Interviewer: The target is 7,8-dihydroneopterin aldolase from an actinobacterium, and the binder is a nanobody, with each chain numbered straight through from its first residue.
Target sequence: MTDSITLTGLRVNAHHGVYDFEKENGQDFVIDVTVWLDLLQAAASDDVTQTIHYGTLAEEVAAAAAHNPVDLIETVAERIAKVVLAHPPALRVQVTVHKPQAPISVPFTDVAVQITRSRP
Starting nanobody: QVQLVESGGGLVQAGGSLRLSCTASGRTSGIYAMAWFRQAPGKEREFLATVYLNVDFSYYMDSVKGRFTISRDKGKNTVYLQMDSLKPEDTAVYYCTAKTQYGPGGDYWGQGTQVTVSS

Co-folded model of the target and the binder:
């Protein structure tokens, strides 16, 4: 299956992190999502029920990323993957969680965690 | 279409507990998430908790985390909100919502059930 829907650059302010100042102050995280599903039936029938409504998906991903702070962006990525795979048409998901303001002592541009999960 | 019916509301003393139920009927096979909101008089609706059905994932707003638990009975298309350690501030109409693959992307809403917490 090569058909997919992508959400790129979804910016969320949230309080994930291990340090107290991250938990207190928050920071921006950037979320990318690719979900694989069969798009042929939706396109043939012009029927939104045969696909995933990407507006709804974006709102759900943003909410999952914004609430209930955790220590690790690995945990955030897993949470987002579960939310996406809850949509019946979804077969597989790739989630990338970017933390460009991570408190890393060496110069860097970005750090991200990327996971891929499939429907069981 | 999906119809949602809430039940289990009522009057309870502060510190007490209530369990709300929400049963879905109609085209329920496409439901992938159910949630609870509440609305106190003169306030905007407040999201409380969501459960995603096929992946057994749920999350809560900080205001109710630790006191409220969302759960489900997949066999009956029923979701529950167990509310413990209730406070007068929890007094509101509680609404159940559902998201479905078969809808236009919005939530279906129940009519609500009144919860009143006396001091």
């Amino acid at each position: 299956m090569t058909d997919s829907i992508t959400l790129t650059g979804l910016r969320v302010n949230a309080h994930h992190g291990v340090y107290d100042f991250e938990k207190e102050n928050g920071q921006d995280f950037v979320i990318d999502v690719t979900v694989w599903l069969d798009l042929l039936q939706a396109a043939a029938s012009d029927d939104v029920t045969q696909t995933i409504h990407y507006g709804t998906l974006a709102e759900e991903v943003a909410a999952a990323a914004a609430h209930n702070p955790v220590d690790l962006i690995e945990t955030v990525a897993e949470r987002i993957a579960k939310v996406v795979l809850a949509h019946p048409p979804a077969l597989r998901v790739q989630v990338t969680v970017h933390k460009p303001q991570a408190p890393i002592s060496v110069p860097f541009t970005d750090v991200a965690v990327q996971i891929t999960r499939s429907r069981p | 279409q999906v119809q949602l019916v809430e039940s289990g509301g009522g009057l309870v003393q502060a510190g007490g507990s209530l369990r709300l139920s929400c049963t879905a009927s109609g085209r329920t096979s496409g439901i992938y998430a159910m949630a609870w909101f509440r609305q106190a008089p003169g306030k905007e609706r407040e999201f409380l908790a969501t459960v995603y059905l096929n992946v057994d994932f749920s999350y809560y707003m900080d205001s109710v985390k630790g006191r409220f638990t969302i759960s489900r009975d997949k066999g009956k298309n029923t979701v529950y909100l167990q509310m413990d350690s209730l406070k007068p501030e929890d007094t509101a109409v509680y609404y159940c919502t559902a998201k479905t693959q078969y809808g236009p992307g919005g939530d279906y809403w129940g009519q609500g059930t009144q919860v009143t917490v006396s001091s």
Every structure and every verdict on binding here is computed from modelled complexes; none is measured. The first step makes three swaps: Asn54→Ser in CDR2, with Tyr102→Leu and Gly103→Leu in CDR3. If the binder carried them, would its binding to the target get stronger?

Designer: No, it is predicted to weaken instead, so the starting design remains the parent. Ser54 does gain a hydrogen bond to the target's Glu60, where Asn54 only grazes Ala86. But the pose shifts, and the binder's Tyr32 trades its contacts with Glu60 and His87 for others with Glu59 and Thr56. Tyr102 loses its packing on Thr49, and neither new leucine makes a steady contact. A leucine can't replace tyrosine's polar, aromatic side chain, which may matter here, but the trio can't be separated.

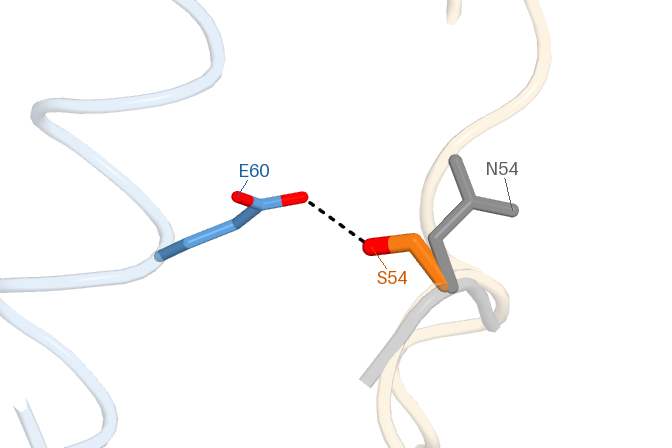
Asn54→Ser beside the target's Glu60, with the old binder laid onto the new pose; old side chain gray, new one orange, target residue blue. Dashes in these pictures mark polar contacts in a single prediction; the discussion ignores those that don't recur across predictions.

Interviewer: The next step takes Gly103→Leu alone, in CDR3. Does this variant show enhanced affinity over the parent?

Designer: Yes, enhanced, and by a large margin in the predictions. It becomes the new parent. Gly103 hardly meets the target's Val48, and Leu103 makes no steady contact at all. The visible change is next door: the binder's Pro104 now packs on Val48, Thr49 and His53. So the benefit looks indirect, perhaps because a bulkier residue settles the loop differently from glycine.

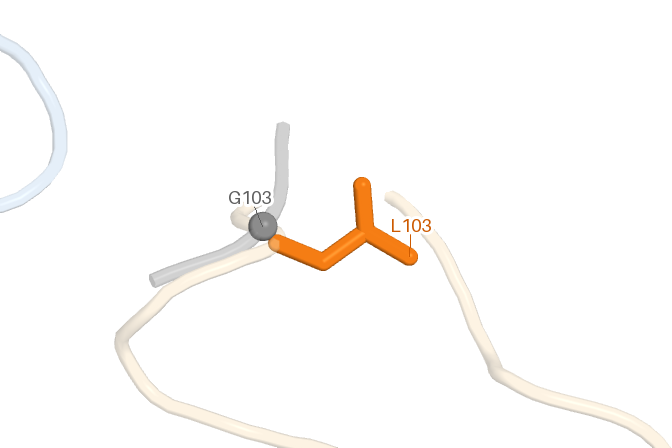
Gly103→Leu in CDR3, with no target residue close enough to be drawn.

Interviewer: With Leu103 in place, three more swaps: Leu53→Pro and Asn54→Ser in CDR2, and Asp107→Glu towards the end of CDR3. What do they do to the interaction with the target?

Designer: They tighten it, the model predicts, by a plain margin, and all three join the parent. None of the old residues has a steady contact, and of the new ones only Ser54 comes near the target, lightly, at Ala86. The gains lie elsewhere in the binder. Tyr59 adds packing on Ala64, and Asp62 forms hydrogen bonds to Asn68, one of them to its backbone, while Met61 lets go of His67. Proline's rigidity may help hold CDR2 in shape, but the credit belongs to the trio.

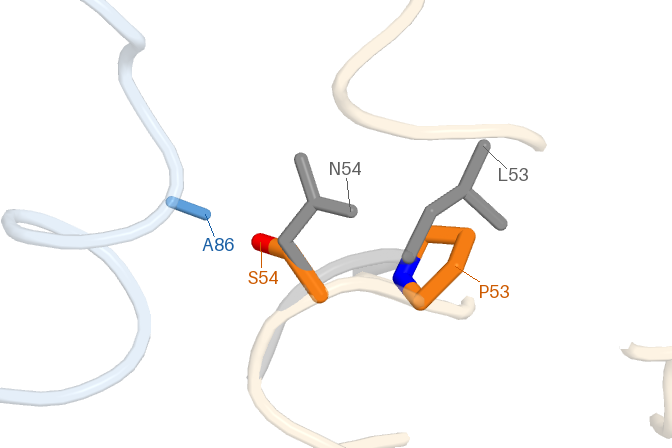
Asn54→Ser and Leu53→Pro in CDR2, with the target's Ala86.

Interviewer: Now Val55→Thr in CDR2, plus Tyr102→Leu and Pro104→Val in CDR3. Do they sacrifice binding strength?

Designer: Yes, a great deal of predicted strength is sacrificed, and the parent stands. In the parent, Val55 packs on the target's Lys82 and Ala86, Pro104 covers Val48, Thr49 and His53, and Tyr102 lightly meets Thr49. The model can't place the variant reliably, so no new contacts can be read. Threonine is more polar than valine, a likely poor fit beside Ala86, though any of the three could be to blame.

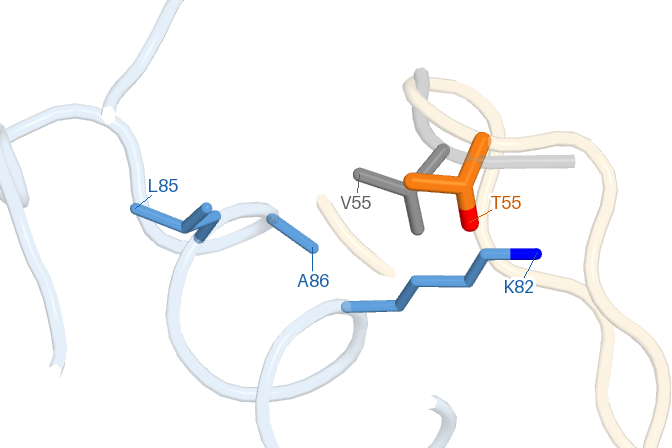
Val55→Thr near the target's Lys82, Leu85 and Ala86, with the variant laid onto the earlier design's pose.

Interviewer: Next come Tyr32→Ile in CDR1, with Val55→Asn and Phe57→Met in CDR2. If the binder carried these, would it bind more strongly?

Designer: No, the prediction is much weaker binding, and the parent is unchanged. Tyr32 hydrogen-bonds to the target's Glu60 and packs on Glu60, His87 and Pro88. Phe57 lies against Ala64, Arg79, Lys82 and Val83, beside Val55's contacts. The variant has no trustworthy pose. Two aromatic rings are gone at once, which probably costs contact area, but their shares stay unknown.

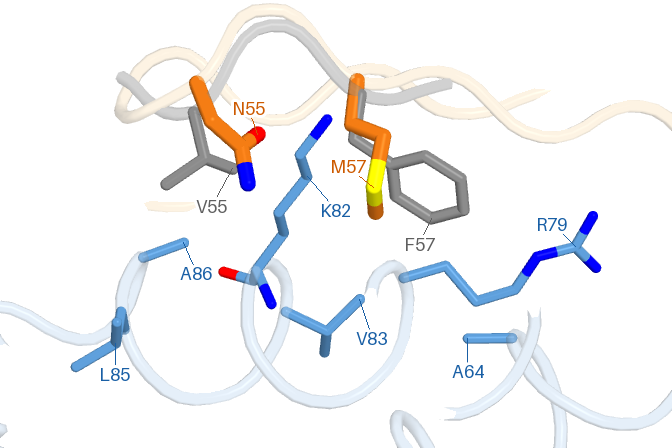
Phe57→Met and Val55→Asn among the target's Ala64, Arg79, Lys82, Val83, Leu85 and Ala86, with the variant laid onto the earlier design's pose.

Interviewer: Then Tyr32→Leu on its own. Does it show enhanced affinity over the parent?

Designer: No, sharply diminished, by prediction, and the parent stays. This swap stands alone, so the loss belongs to position 32. Leucine is greasy enough to pack but has no ring and can't hydrogen-bond to Glu60 through its side chain. That probably explains the drop, though the variant's own placement is too uncertain to show it.

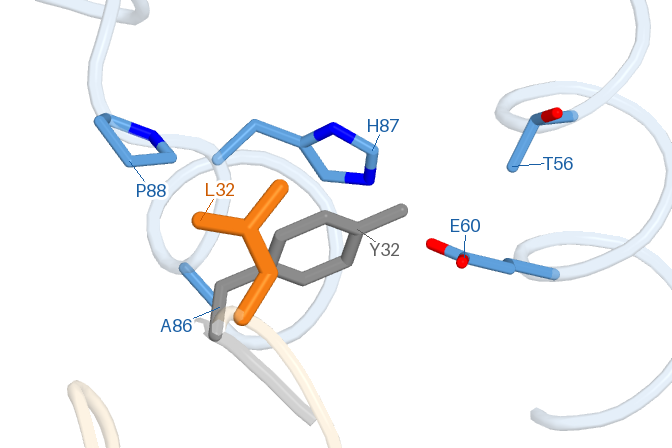
Tyr32→Leu near the target's Thr56, Glu60, Ala86, His87 and Pro88, with the variant laid onto the earlier design's pose.

Interviewer: What does Tyr59→Asp, in CDR2, do to the interaction?

Designer: It loosens it, in the model's estimate, plainly rather than drastically, and is not kept. Tyr59 packs on the target's Ala63, Ala64 and His67. Asp59 hydrogen-bonds to His67 and Asn68 and still touches His67, but it abandons both alanines. A small, charged side chain is a poor partner for them, which probably outweighs the new polar contacts. Elsewhere, Tyr52 loses Glu60 and Gln101 loses Pro88.

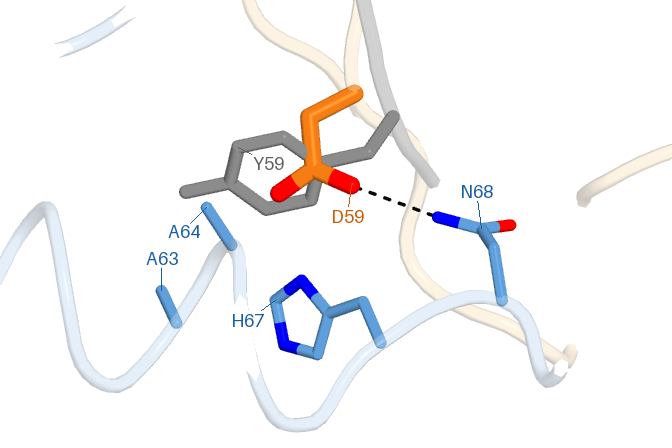
Tyr59→Asp beside the target's Ala63, Ala64, His67 and Asn68.

Interviewer: Ser54→Gly, again in CDR2, is the next step. Does it sacrifice binding strength?

Designer: Yes, the predicted sacrifice is large, and Ser54 stays in the parent. That is striking for a residue that only skims the target's Ala86. Around it, Tyr52 lets go of Glu60, Tyr59 of Ala64, and Asp62 of Asn68's backbone, while Met61 regains His67. Glycine makes a chain more flexible, so a looser CDR2 is a fair guess; the contacts alone don't account for the size of the drop.

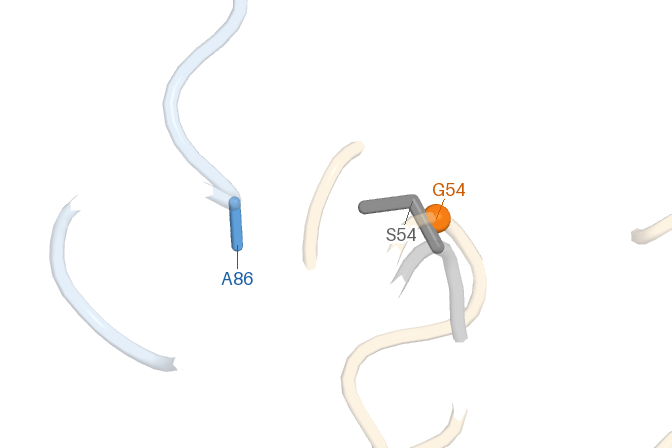
Ser54→Gly near the target's Ala86.

Interviewer: Three swaps across CDR2 now: Tyr52→Phe, Phe57→Leu and Tyr59→Phe. Would binding get stronger?

Designer: No, it is expected to weaken badly, so the parent holds. Tyr52 packs on the target's Glu60, Val83 and Ala86; the other two cover the neighboring surface from Ala63 to Val83. Both tyrosines keep their rings and lose only a hydroxyl, while Phe57 loses its ring. Those losses may add up, but with no dependable pose the step can't say which matters most.

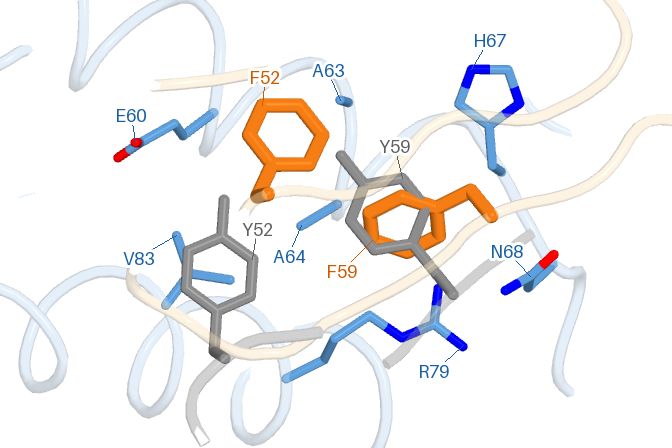
Tyr59→Phe and Tyr52→Phe among the target's Glu60, Ala63, Ala64, His67, Asn68, Arg79 and Val83.

Interviewer: And Tyr52→Asn alone: enhanced affinity over the parent, or not?

Designer: Not enhanced but greatly diminished, again by prediction, and the parent keeps Tyr52. Here the loss is isolated. Asparagine is smaller, polar and without a ring, so it probably can't cover Val83 and Ala86 as tyrosine does. The model finds no reliable placement for it.

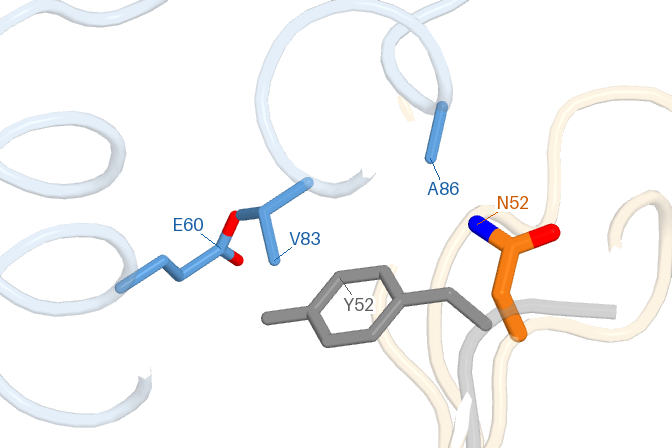
Tyr52→Asn near the target's Glu60, Val83 and Ala86, with the variant laid onto the earlier design's pose.

Interviewer: Say what Asp56→Asn in CDR2, with Lys99→Ser and Tyr102→Arg in CDR3, does to the interaction.

Designer: It loosens the interaction severely in the predictions, and none of the three is adopted. Lys99 forms a salt bridge with the target's Glu60; Ser99 makes no steady contact. Serine carries no charge, so that loss is a likely contributor. Arg102 meets Thr49 as lightly as Tyr102 does, and position 56 is clear of the target either way. Asp62 also loses its hydrogen bonds to Asn68, so the blame can't rest on one swap.

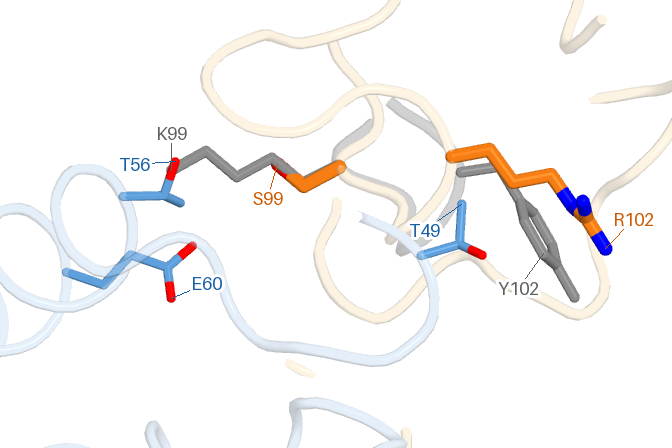
Lys99→Ser and Tyr102→Arg near the target's Thr49, Thr56 and Glu60.

Interviewer: Back to CDR1 with Tyr32→Val by itself. Does that sacrifice strength?

Designer: Yes, heavily, according to the model, and Tyr32 remains. Valine, like leucine before it, lacks both the ring and the means to hydrogen-bond to Glu60 through its side chain. The same inference fits, though this pose is also unresolved.

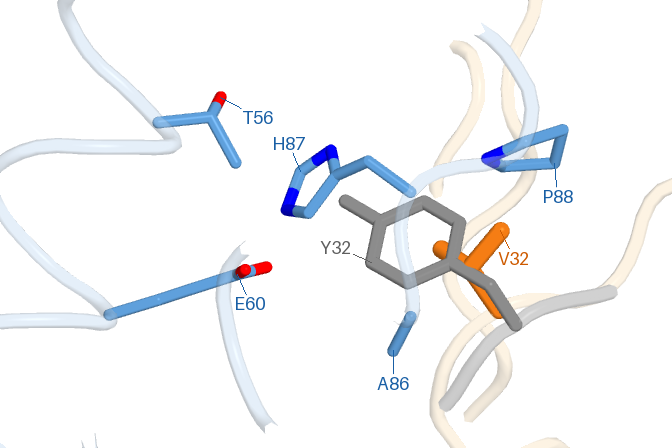
Tyr32→Val near the target's Thr56, Glu60, Ala86, His87 and Pro88, with the variant laid onto the earlier design's pose.

Interviewer: Next, Asp56→Lys in CDR2, with Lys99→His and Gln101→Leu in CDR3. Stronger binding?

Designer: No, much weaker binding is predicted, and the parent is untouched. Gln101's side chain hydrogen-bonds to the backbone of the target's Thr49 and Thr51, and it packs on Pro88 and Pro89. Leucine can't make those hydrogen bonds, a probable cost. Lys99's salt bridge is at stake too, and without a credible pose the three effects stay tangled.

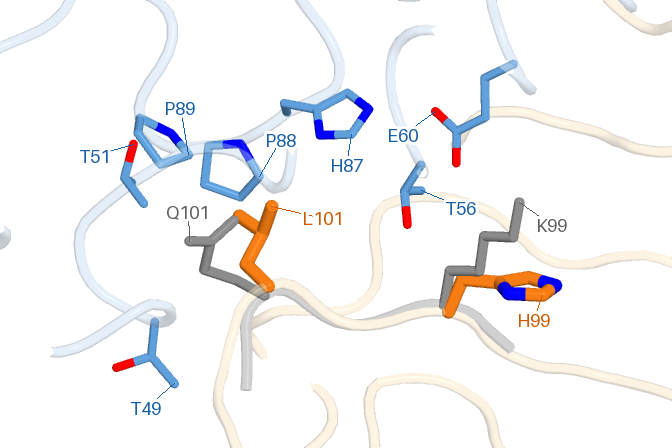
Gln101→Leu and Lys99→His near the target's Thr49, Thr51, Thr56, Glu60, His87, Pro88 and Pro89, with the variant laid onto the earlier design's pose.

Interviewer: Tyr32→Thr, Phe57→Leu and Lys99→Asp come together next. Does the variant show enhanced affinity?

Designer: No, its computed affinity is far lower, and the parent stays put. Asp99 would put a negative charge where Lys99 pairs with the negative Glu60, so repulsion is likely. Tyr32 and Phe57 give up their rings as well. The model settles on no clear pose, and the blame is shared.

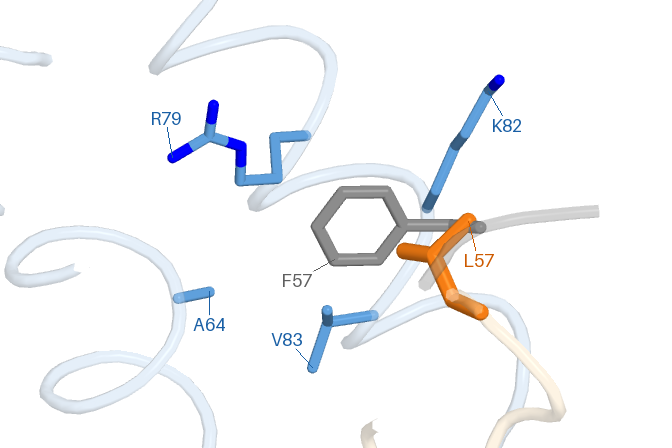
Phe57→Leu near the target's Ala64, Arg79, Lys82 and Val83.

Interviewer: What do Gly30→Trp in CDR1, Tyr52→Val in CDR2 and Lys99→Tyr in CDR3 do to the interaction?

Designer: They loosen it greatly, by prediction, and are dropped. Gly30 only brushes the target's Pro88, so Trp30 brings much more bulk to a tight spot. Val52 has no ring to spread over Glu60, Val83 and Ala86, and Tyr99 lacks lysine's positive charge. Any of these could hurt; the uncertain pose doesn't rank them.

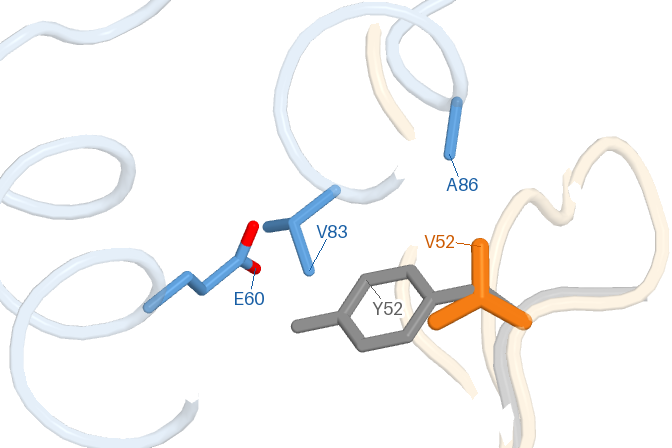
Tyr52→Val near the target's Glu60, Val83 and Ala86, with the variant laid onto the earlier design's pose.

Interviewer: Three greasy swaps in CDR2: Val55→Ile, Phe57→Leu and Tyr59→Ile. Do they sacrifice strength?

Designer: Yes, a large share of it, the model predicts, so the parent survives. This time the contacts are readable. Ile55 keeps the target's Lys82 but loses Ala86. Leu57 keeps only Arg79 of Phe57's four partners. Ile59 keeps Ala64 and His67 but loses Ala63. Greasiness alone seems not to replace the broad aromatic rings, though the three swaps act together.

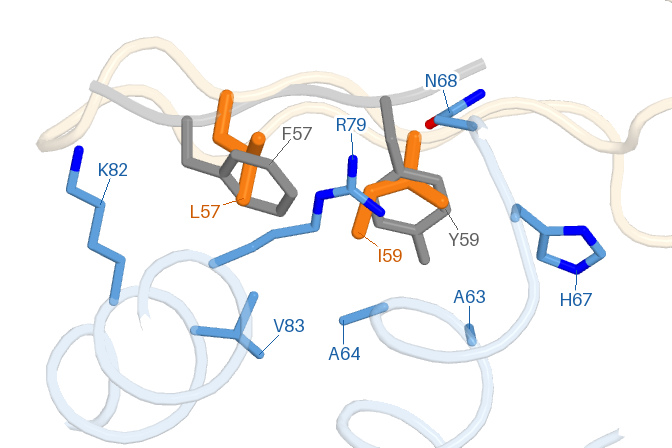
Tyr59→Ile and Phe57→Leu among the target's Ala63, Ala64, His67, Asn68, Arg79, Lys82 and Val83.

Interviewer: Now CDR3 again: Thr100→Ser, Pro104→Phe and Glu107→Asp. Would binding get stronger?

Designer: No, it is predicted to become far weaker, and the parent keeps all three of its residues. Phe104 still packs on the target's Val48 and His53 but loses Thr49. Tyr102 gains Thr49 and Met61 gains His67, yet Phe57 loses Lys82 and Asp62 loses its hydrogen bonds to Asn68. Phenylalanine is bulkier and less rigid than proline, which may disturb the fit; positions 100 and 107 touch nothing steadily in either version.

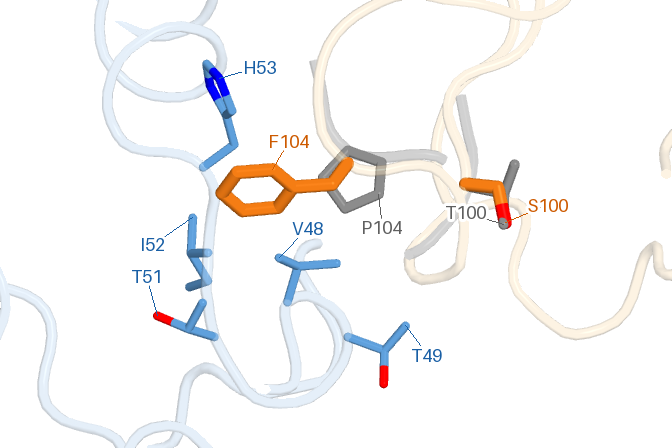
Pro104→Phe and Thr100→Ser near the target's Val48, Thr49, Thr51, Ile52 and His53.

Interviewer: So which design comes out on top?

Designer: The parent from the third step, carrying Gly103→Leu, Leu53→Pro, Asn54→Ser and Asp107→Glu. It is predicted to bind far better than the starting nanobody.
Best design: QVQLVESGGGLVQAGGSLRLSCTASGRTSGIYAMAWFRQAPGKEREFLATVYPSVDFSYYMDSVKGRFTISRDKGKNTVYLQMDSLKPEDTAVYYCTAKTQYLPGGEYWGQGTQVTVSS

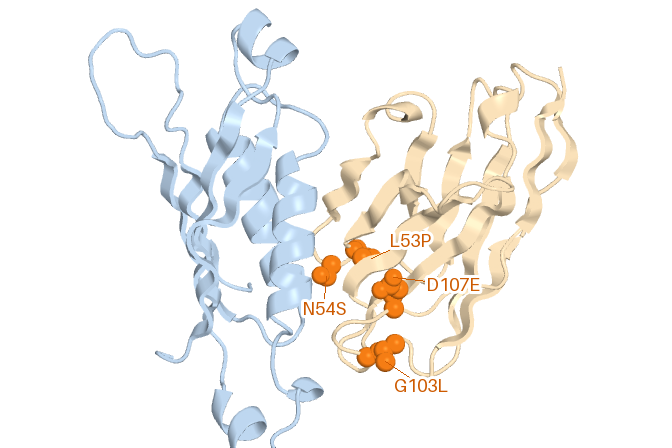
The whole final complex, target in pale blue and binder in pale orange, with the side chains that differ from the start as orange spheres.

Interviewer: What does this target want from a binder?

Designer: The predictions favor aromatic side chains on the surface around Glu60, Val83 and Ala86. Tyrosine at 32 and at 52 has the clearest support, because single swaps at each are costly; at 32, the ring comes with a hydrogen bond to Glu60. Tyrosine at 59 also earns its place, since aspartate there is worse even with new hydrogen bonds. Phenylalanine at 57 and valine at 55 look worth keeping, but they are only tested in company.

In CDR3, the model favors a positive lysine at 99 facing Glu60, glutamine at 101 reaching the backbone of Thr49 and Thr51, and proline at 104 against Val48, Thr49 and His53. Every replacement there comes in a losing group, so that advice is more tentative. Residues with little or no contact count too: Leu103 helps on its own, and Ser54 is much preferred to glycine.

What to avoid, on these predictions, is trading the rings at 32 or 52 for small or merely greasy side chains, placing a negative charge at 59, or loosening CDR2 with glycine at 54. A negative charge opposite Glu60 looks unwise as well, though that swap is never tried alone.